Biochemist: The starting design is a 94-residue minibinder against 4a-hydroxytetrahydrobiopterin dehydratase from the Bacteroidota/Chlorobiota group.

Target sequence: MWKETDGKLQQTFKFKDFSEAFAFMTRVALAAESMQHHPDWSNEYNKVNISLCTHDAGDVITEKDHKLAKAIDKIMA

Starting binder: SYRRWLRNIHKMQKYGTEFANKLEKKYGDSPKGKEFKKLKKKYDEQHKEFERLFEEVEKNPKEDKELKEKLEKALKELLLSMLPLIDSAMELLN

Modelled complex:
Amino acid sequence: MWKETDGKLQQTFKFKDFSEAFAFMTRVALAAESMQHHPDWSNEYNKVNISLCTHDAGDVITEKDHKLAKAIDKIMA
Amino acid sequence: SYRRWLRNIHKMQKYGTEFANKLEKKYGDSPKGKEFKKLKKKYDEQHKEFERLFEEVEKNPKEDKELKEKLEKALKELLLSMLPLIDSAMELLN
């Protein structure tokens, strides 16, 4: 579930291993490129941390962030 | 920013290539390894092209619309080549 903290939508995803985490990141990257709206992320082996905000709007959450969050949720479904 | 996103992808690709190299070394001669090597060859070609364009963008701070469009296309092709490679890697590890 996405948490709204520090003006960002944030979530940590955990996977079985690096291969699963990398597959997820690849699918997220494809969605982000398709939408031309990109996350901040980090990866620690089987964990992926994602933070969403709109820098062009002054580092706040916009509808673009909600749309990308929905696309990411669909990848996990 | 888009440059920050590109750097994140570039970092991800280095880890992905390093992981793929290890799998090729360990499993490349197996029956499933032959399919993995074929997919990895395609991935390596796309990664090389992405790396070339990424370096060109990093050297030139001014935006070039044609260069940016080439990079966006190369990134999409790279990401699309990664999906079957990852599926093949999971088959090796099962």

How does it sit?

Structural biologist: The binder's first and third helices form the interface. On helix 1, Trp5 nestles among target Ala29, Ala32, His38, Pro39 and Trp41 and hydrogen-bonds to target Glu33, while binder Met12 meets target Phe22, Met25 and Trp41. Helix 3 lays a hydrophobic stripe along the target helix from Ser19 to Glu33. Structures and outcomes are computed, not measured, with each binding change reflecting how a prediction model scores the interface.

Biochemist: Call the best design so far the reference. What do M12S and L79M do?

Structural biologist: The variant is predicted to bind much more weakly. Binder Ser12 hardly reaches target Phe22, Met25 and Trp41, and binder Met79 keeps target Ala29 and Leu30 but loses Thr26. Uncovering that hydrophobic patch opposite position 12 is a plausible cause, though either edit could contribute.

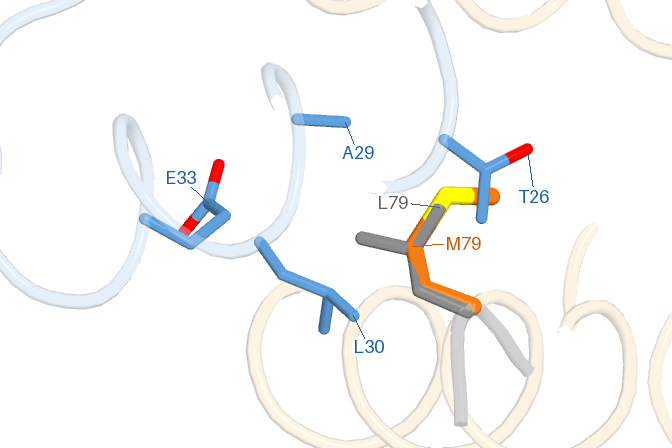
L79M beside target Thr26, Ala29, Leu30 and Glu33, with the old side chain gray, the new one orange and target residues blue. These views use one predicted model apiece and draw its polar contacts as dashes; the description keeps to bonds found in a majority of the models.

Biochemist: What about L75M with M90I?

Structural biologist: That pair is predicted to be harmless, with no gain, so the reference stays. Binder Met75 rests on target Glu33 as leucine does. Binder Ile90 only grazes target Ser19 and Glu20, where methionine packs, and binder Arg4 loses its salt bridge to target Asp40.

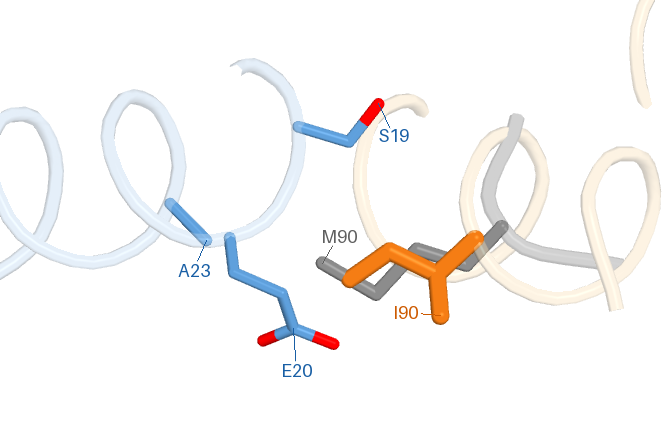
M90I near target Ser19, Glu20 and Ala23.

Biochemist: And N8M with I86V?

Structural biologist: This variant is predicted to bind more tightly and becomes the reference. Binder Asn8 scarcely touches target Trp41, whereas Met8 lies against the target strand at Asp40 and Trp41. Binder Val86 keeps target Phe22 and Ala23 but gives up Thr26. The longer, nonpolar methionine may cover the strand better, but its effect isn't isolated.

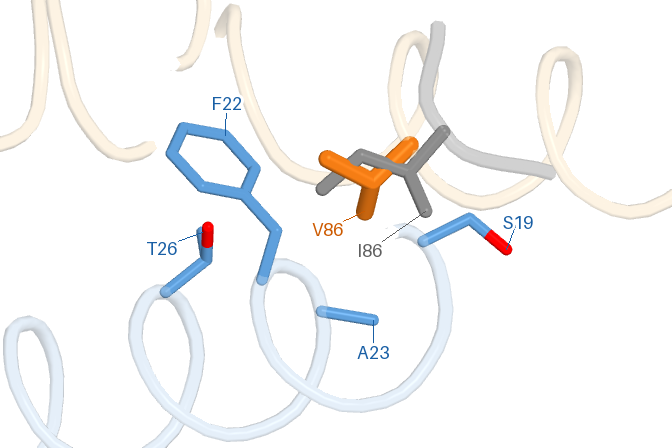
I86V near target Ser19, Phe22, Ala23 and Thr26.

Biochemist: How do F19Y and L79E fare?

Structural biologist: They are predicted to be very harmful. Binder Tyr19 adds a hydrogen bond to target Ser19. Binder Glu79, however, puts a carboxylate where leucine meets target Ala29 and Leu30, close to the target's negative Glu33. Charge burial and repulsion are likely costs, and binder Tyr2 also loses its hold on that glutamate.

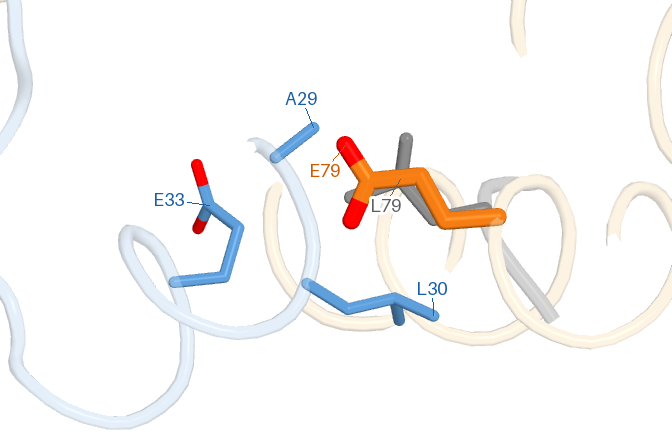
L79E beside target Ala29, Leu30 and Glu33.

Biochemist: What happens with F19N and L83Q?

Structural biologist: Predicted binding is about unchanged. Binder Asn19 gives up the ring's contacts with target Phe18 and Ser19, and binder Gln83 keeps target Arg27 and Leu30 but not Thr26. Binder Tyr15 now settles against target Phe18 and Phe22, which may compensate.

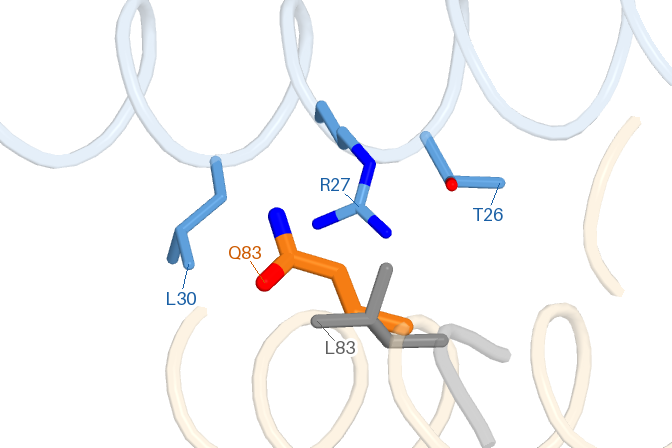
L83Q beside target Thr26, Arg27 and Leu30.

Biochemist: And E72Q with M82Q?

Structural biologist: That variant is superior by the score, and both edits carry forward. Binder Glu72 only skirts target Glu33 and Gln36, while Gln72 hydrogen-bonds to the latter. Binder Gln82 preserves methionine's packing on target Phe22 and Thr26 and adds a hydrogen bond to that threonine. Either bond could help, as could removing a negative charge near target Glu33.

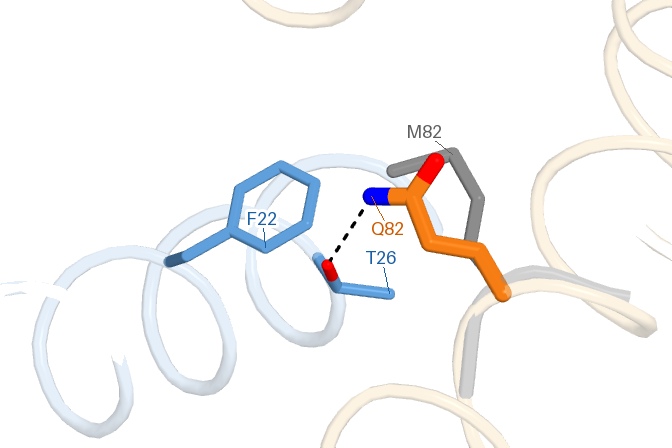
M82Q with target Phe22 and Thr26.

Biochemist: What of F19M and L83E?

Structural biologist: The variant is level with the reference by the score. Binder Met19 retains target Phe18 and Ser19 and adds Phe22. Binder Glu83 forms a salt bridge with target Arg27 and still touches Leu30, but leaves Thr26. The charge pair may only repay the lost leucine packing.

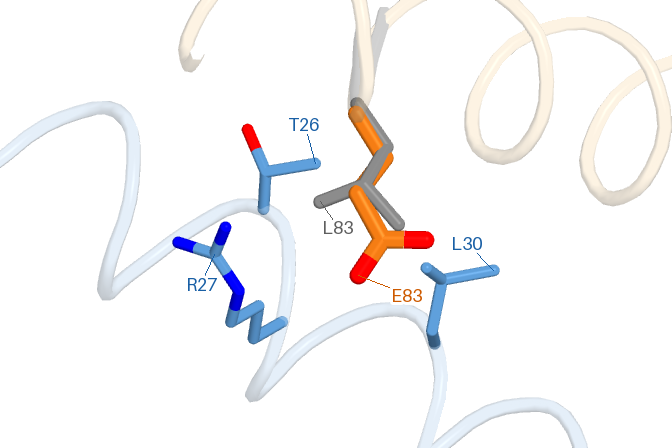
L83E with target Thr26, Arg27 and Leu30.

Biochemist: Suppose M8N and Q82M restore two starting residues?

Structural biologist: Predicted binding is far weaker. Binder Asn8 touches target Trp41 but not Asp40, and binder Met82 keeps its packing without the hydrogen bond to target Thr26. Since binder Val86 and Gln72 remain, this suggests that Met8, Gln82 or both contribute to the earlier gains.

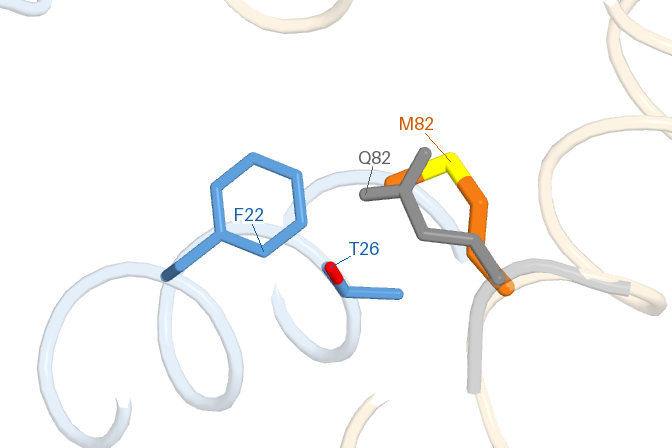
Q82M beside target Phe22 and Thr26.

Biochemist: How about L75Y with L79V?

Structural biologist: The result is far inferior by the score. Binder Tyr75 reaches target Ala29 as well as Glu33, but the shorter binder Val79 loses target Ala29 and keeps only Leu30. Binder Tyr2 also parts from target Glu33. Leucine's shape may suit position 79 better, though the bulky tyrosine could share the blame.

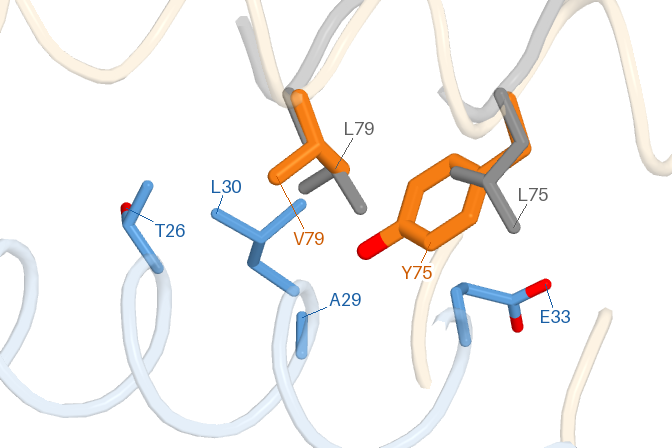
L79V and L75Y near target Thr26, Ala29, Leu30 and Glu33.

Biochemist: And Q72N with V86F?

Structural biologist: This variant is predicted to bind more weakly. Binder Asn72, one carbon shorter, loses the hydrogen bond to target Gln36. Binder Phe86 meets target Phe22 and Ala23 just as valine does, so its bulk finds no new partner. The missing bond or a poorer fit for the ring could explain it.

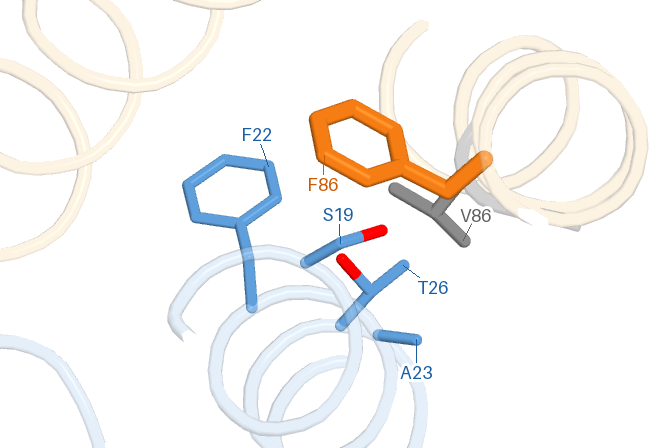
V86F near target Ser19, Phe22, Ala23 and Thr26.

Biochemist: What do L80E and N94D do?

Structural biologist: They are predicted to be harmless, though not helpful. Binder Glu80 largely gives up leucine's contact with target Leu30, and the binder's terminal Asp94 loses a faint touch on target Lys16. Both positions seem peripheral.

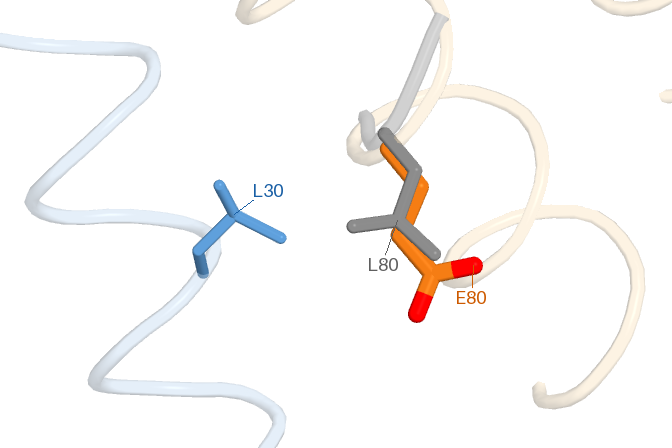
L80E beside target Leu30.

Biochemist: What about W5Q and N94Q?

Structural biologist: The variant is predicted to bind far more weakly. Of tryptophan's partners, binder Gln5 keeps only target His38, and binder Arg4 loses its salt bridge to target Asp40. Binder Gln94 makes no lasting contact, but that position has little to lose, so the missing indole ring is the likelier cause.

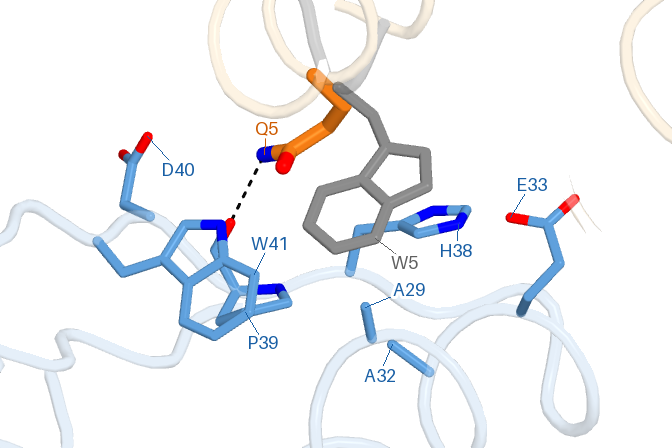
W5Q among target Ala29, Ala32, Glu33, His38, Pro39, Asp40 and Trp41.

Biochemist: And Q13L with L83P?

Structural biologist: Together they are predicted to be very harmful. Binder Leu13 loses only a glancing contact with target Phe22, while binder Pro83 surrenders most of leucine's packing on target Thr26, Arg27 and Leu30. Proline probably distorts helix 3, since binder Gln72 also loses its bond to target Gln36, and binder Asp87 its salt bridge to target Arg27.

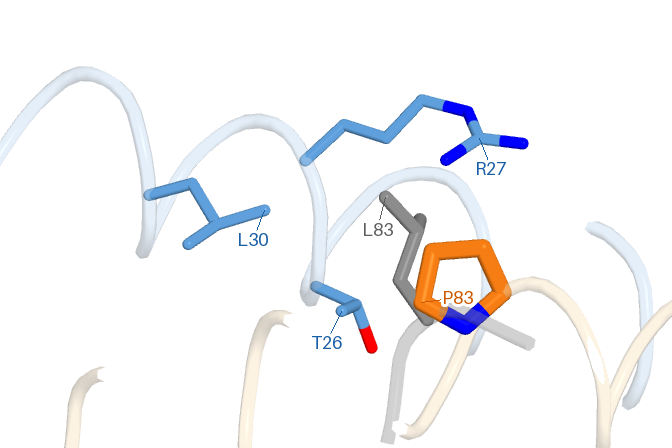
L83P near target Thr26, Arg27 and Leu30.

Biochemist: How do W5D and L93Y compare with the reference?

Structural biologist: That variant is far inferior by the score. Binder Asp5 touches and hydrogen-bonds to target His38 but leaves the rest of tryptophan's site, and binder Tyr2 loses target Glu33 and His38. Binder Tyr93 gains hydrogen bonds to target Asp17 and Ser19, where leucine hardly reaches, but these apparently cannot replace the ring.

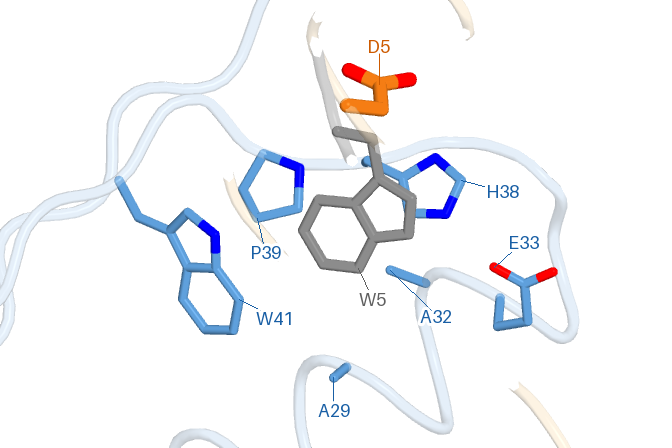
W5D among target Ala29, Ala32, Glu33, His38, Pro39 and Trp41.

Biochemist: What happens with L75R and Q82P?

Structural biologist: Much weaker binding is predicted. Binder Arg75 adds a salt bridge to the existing contact with target Glu33, but binder Pro82 loses target Phe22 and the hydrogen bond to Thr26. Binder Tyr2 and Gln72 lose their hydrogen bonds too. Proline lacks the backbone NH that a helix relies on, so it may unsettle the wider interface.

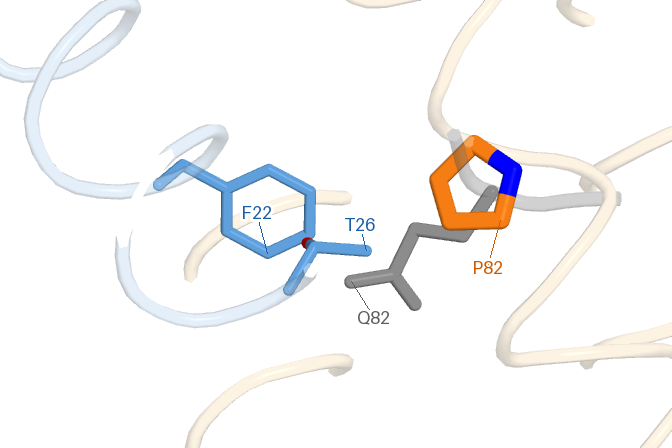
Q82P beside target Phe22 and Thr26.

Biochemist: And Y15F with F19Y?

Structural biologist: Predicted binding stays about the same. Binder position 15 still only brushes target Phe18, and binder Tyr19 keeps phenylalanine's contacts with target Phe18 and Ser19. This tolerance points toward L79E as the trouble in the earlier pairing with F19Y.

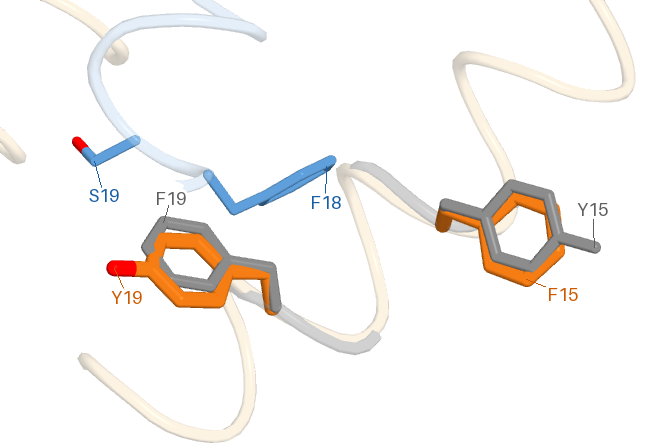
F19Y and Y15F near target Phe18 and Ser19.

Biochemist: What about W5F with L75Y?

Structural biologist: The variant is predicted to bind more weakly. Binder Phe5 retains target His38, Pro39 and Trp41 but loses Ala29, Ala32 and the hydrogen bond to Glu33. Binder Tyr75 rests on target Glu33, like leucine. The drop is smaller than in the Gln5 or Asp5 variants, suggesting that a smaller ring does part of tryptophan's job.

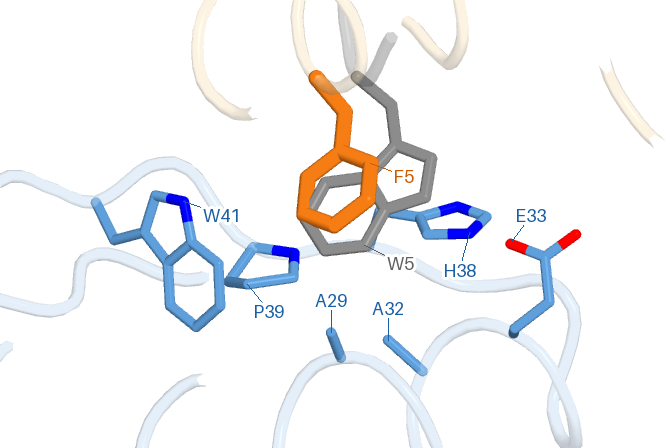
W5F among target Ala29, Ala32, Glu33, His38, Pro39 and Trp41.

Biochemist: How do M8V and G16K fare?

Structural biologist: They are predicted to be harmful. Binder Val8 reaches target Trp41 but no longer Asp40. Binder Lys16 leans on target Phe22, which glycine scarcely touches, while binder Met12 loses that same ring. Shorter reach at position 8 or crowding from position 16 could be responsible.

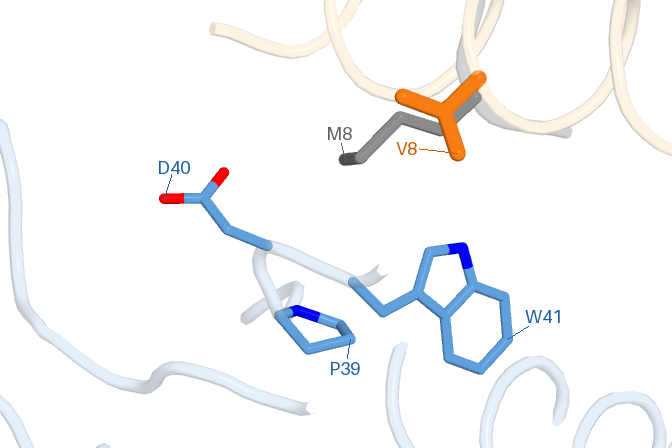
M8V beside target Pro39, Asp40 and Trp41.

Biochemist: And Y15K with M90I?

Structural biologist: This pair is predicted to be helpful and joins the reference. Where tyrosine only brushes target Phe18, binder Lys15 lies against it and hydrogen-bonds to both the backbone and side chain of target Asn43. Binder Ile90 keeps target Ser19 and Glu20 but loses Ala23. Lysine's nonpolar stem and polar tip plausibly explain the gain, though neither edit appears alone.

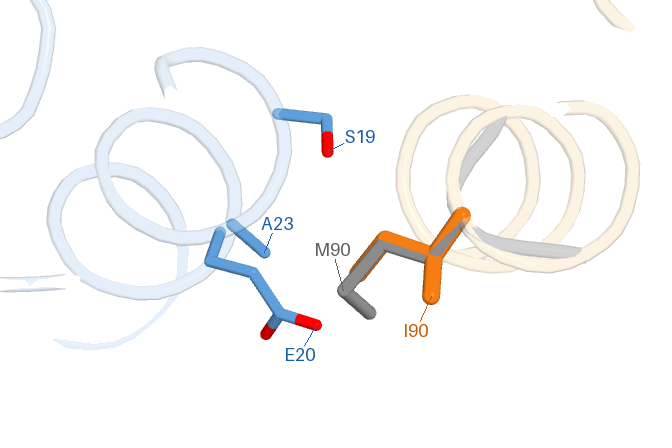
M90I with target Ser19, Glu20 and Ala23.

Biochemist: Which design is best overall?

Structural biologist: That last variant, which is predicted to bind far more tightly than the start and has a confidently modelled interface. It carries N8M, Y15K, E72Q, M82Q, I86V and M90I.

Final sequence: SYRRWLRMIHKMQKKGTEFANKLEKKYGDSPKGKEFKKLKKKYDEQHKEFERLFEEVEKNPKEDKELKEKLQKALKELLLSQLPLVDSAIELLN

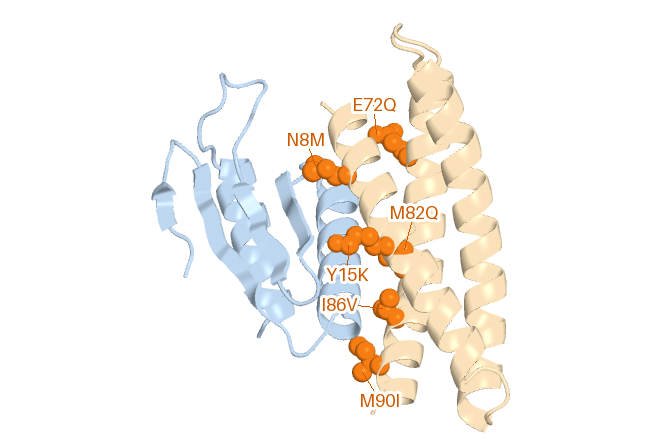
The final complex, with the target pale blue, the binder pale orange and side chains that differ from the start as orange spheres.

Biochemist: So what does this target want from a binder?

Structural biologist: The predictions favor a hydrophobic core with well-placed hydrogen bonds, although paired edits make each assignment an inference. On binder helix 1, they favor tryptophan at 5, spanning target Ala29, His38 and Trp41, and long nonpolar side chains at 8 and 12 to cover target Trp41 and Phe22. Lysine at 15 reaches target Asn43. On helix 3, they favor leucine at 79 against target Ala29 and Leu30, a compact residue at 86, and glutamines at 72 and 82 to bond with target Gln36 and Thr26.

Binder positions 19, 80, 90 and 94 look more tolerant, and 83 accepts glutamine or glutamate. The predictions argue against shrinking binder residues 5, 8, 12 or 79, placing a negative charge near target Glu33, or putting proline in helix 3. An added salt bridge or hydrogen bond does not rescue the variants that give up core packing.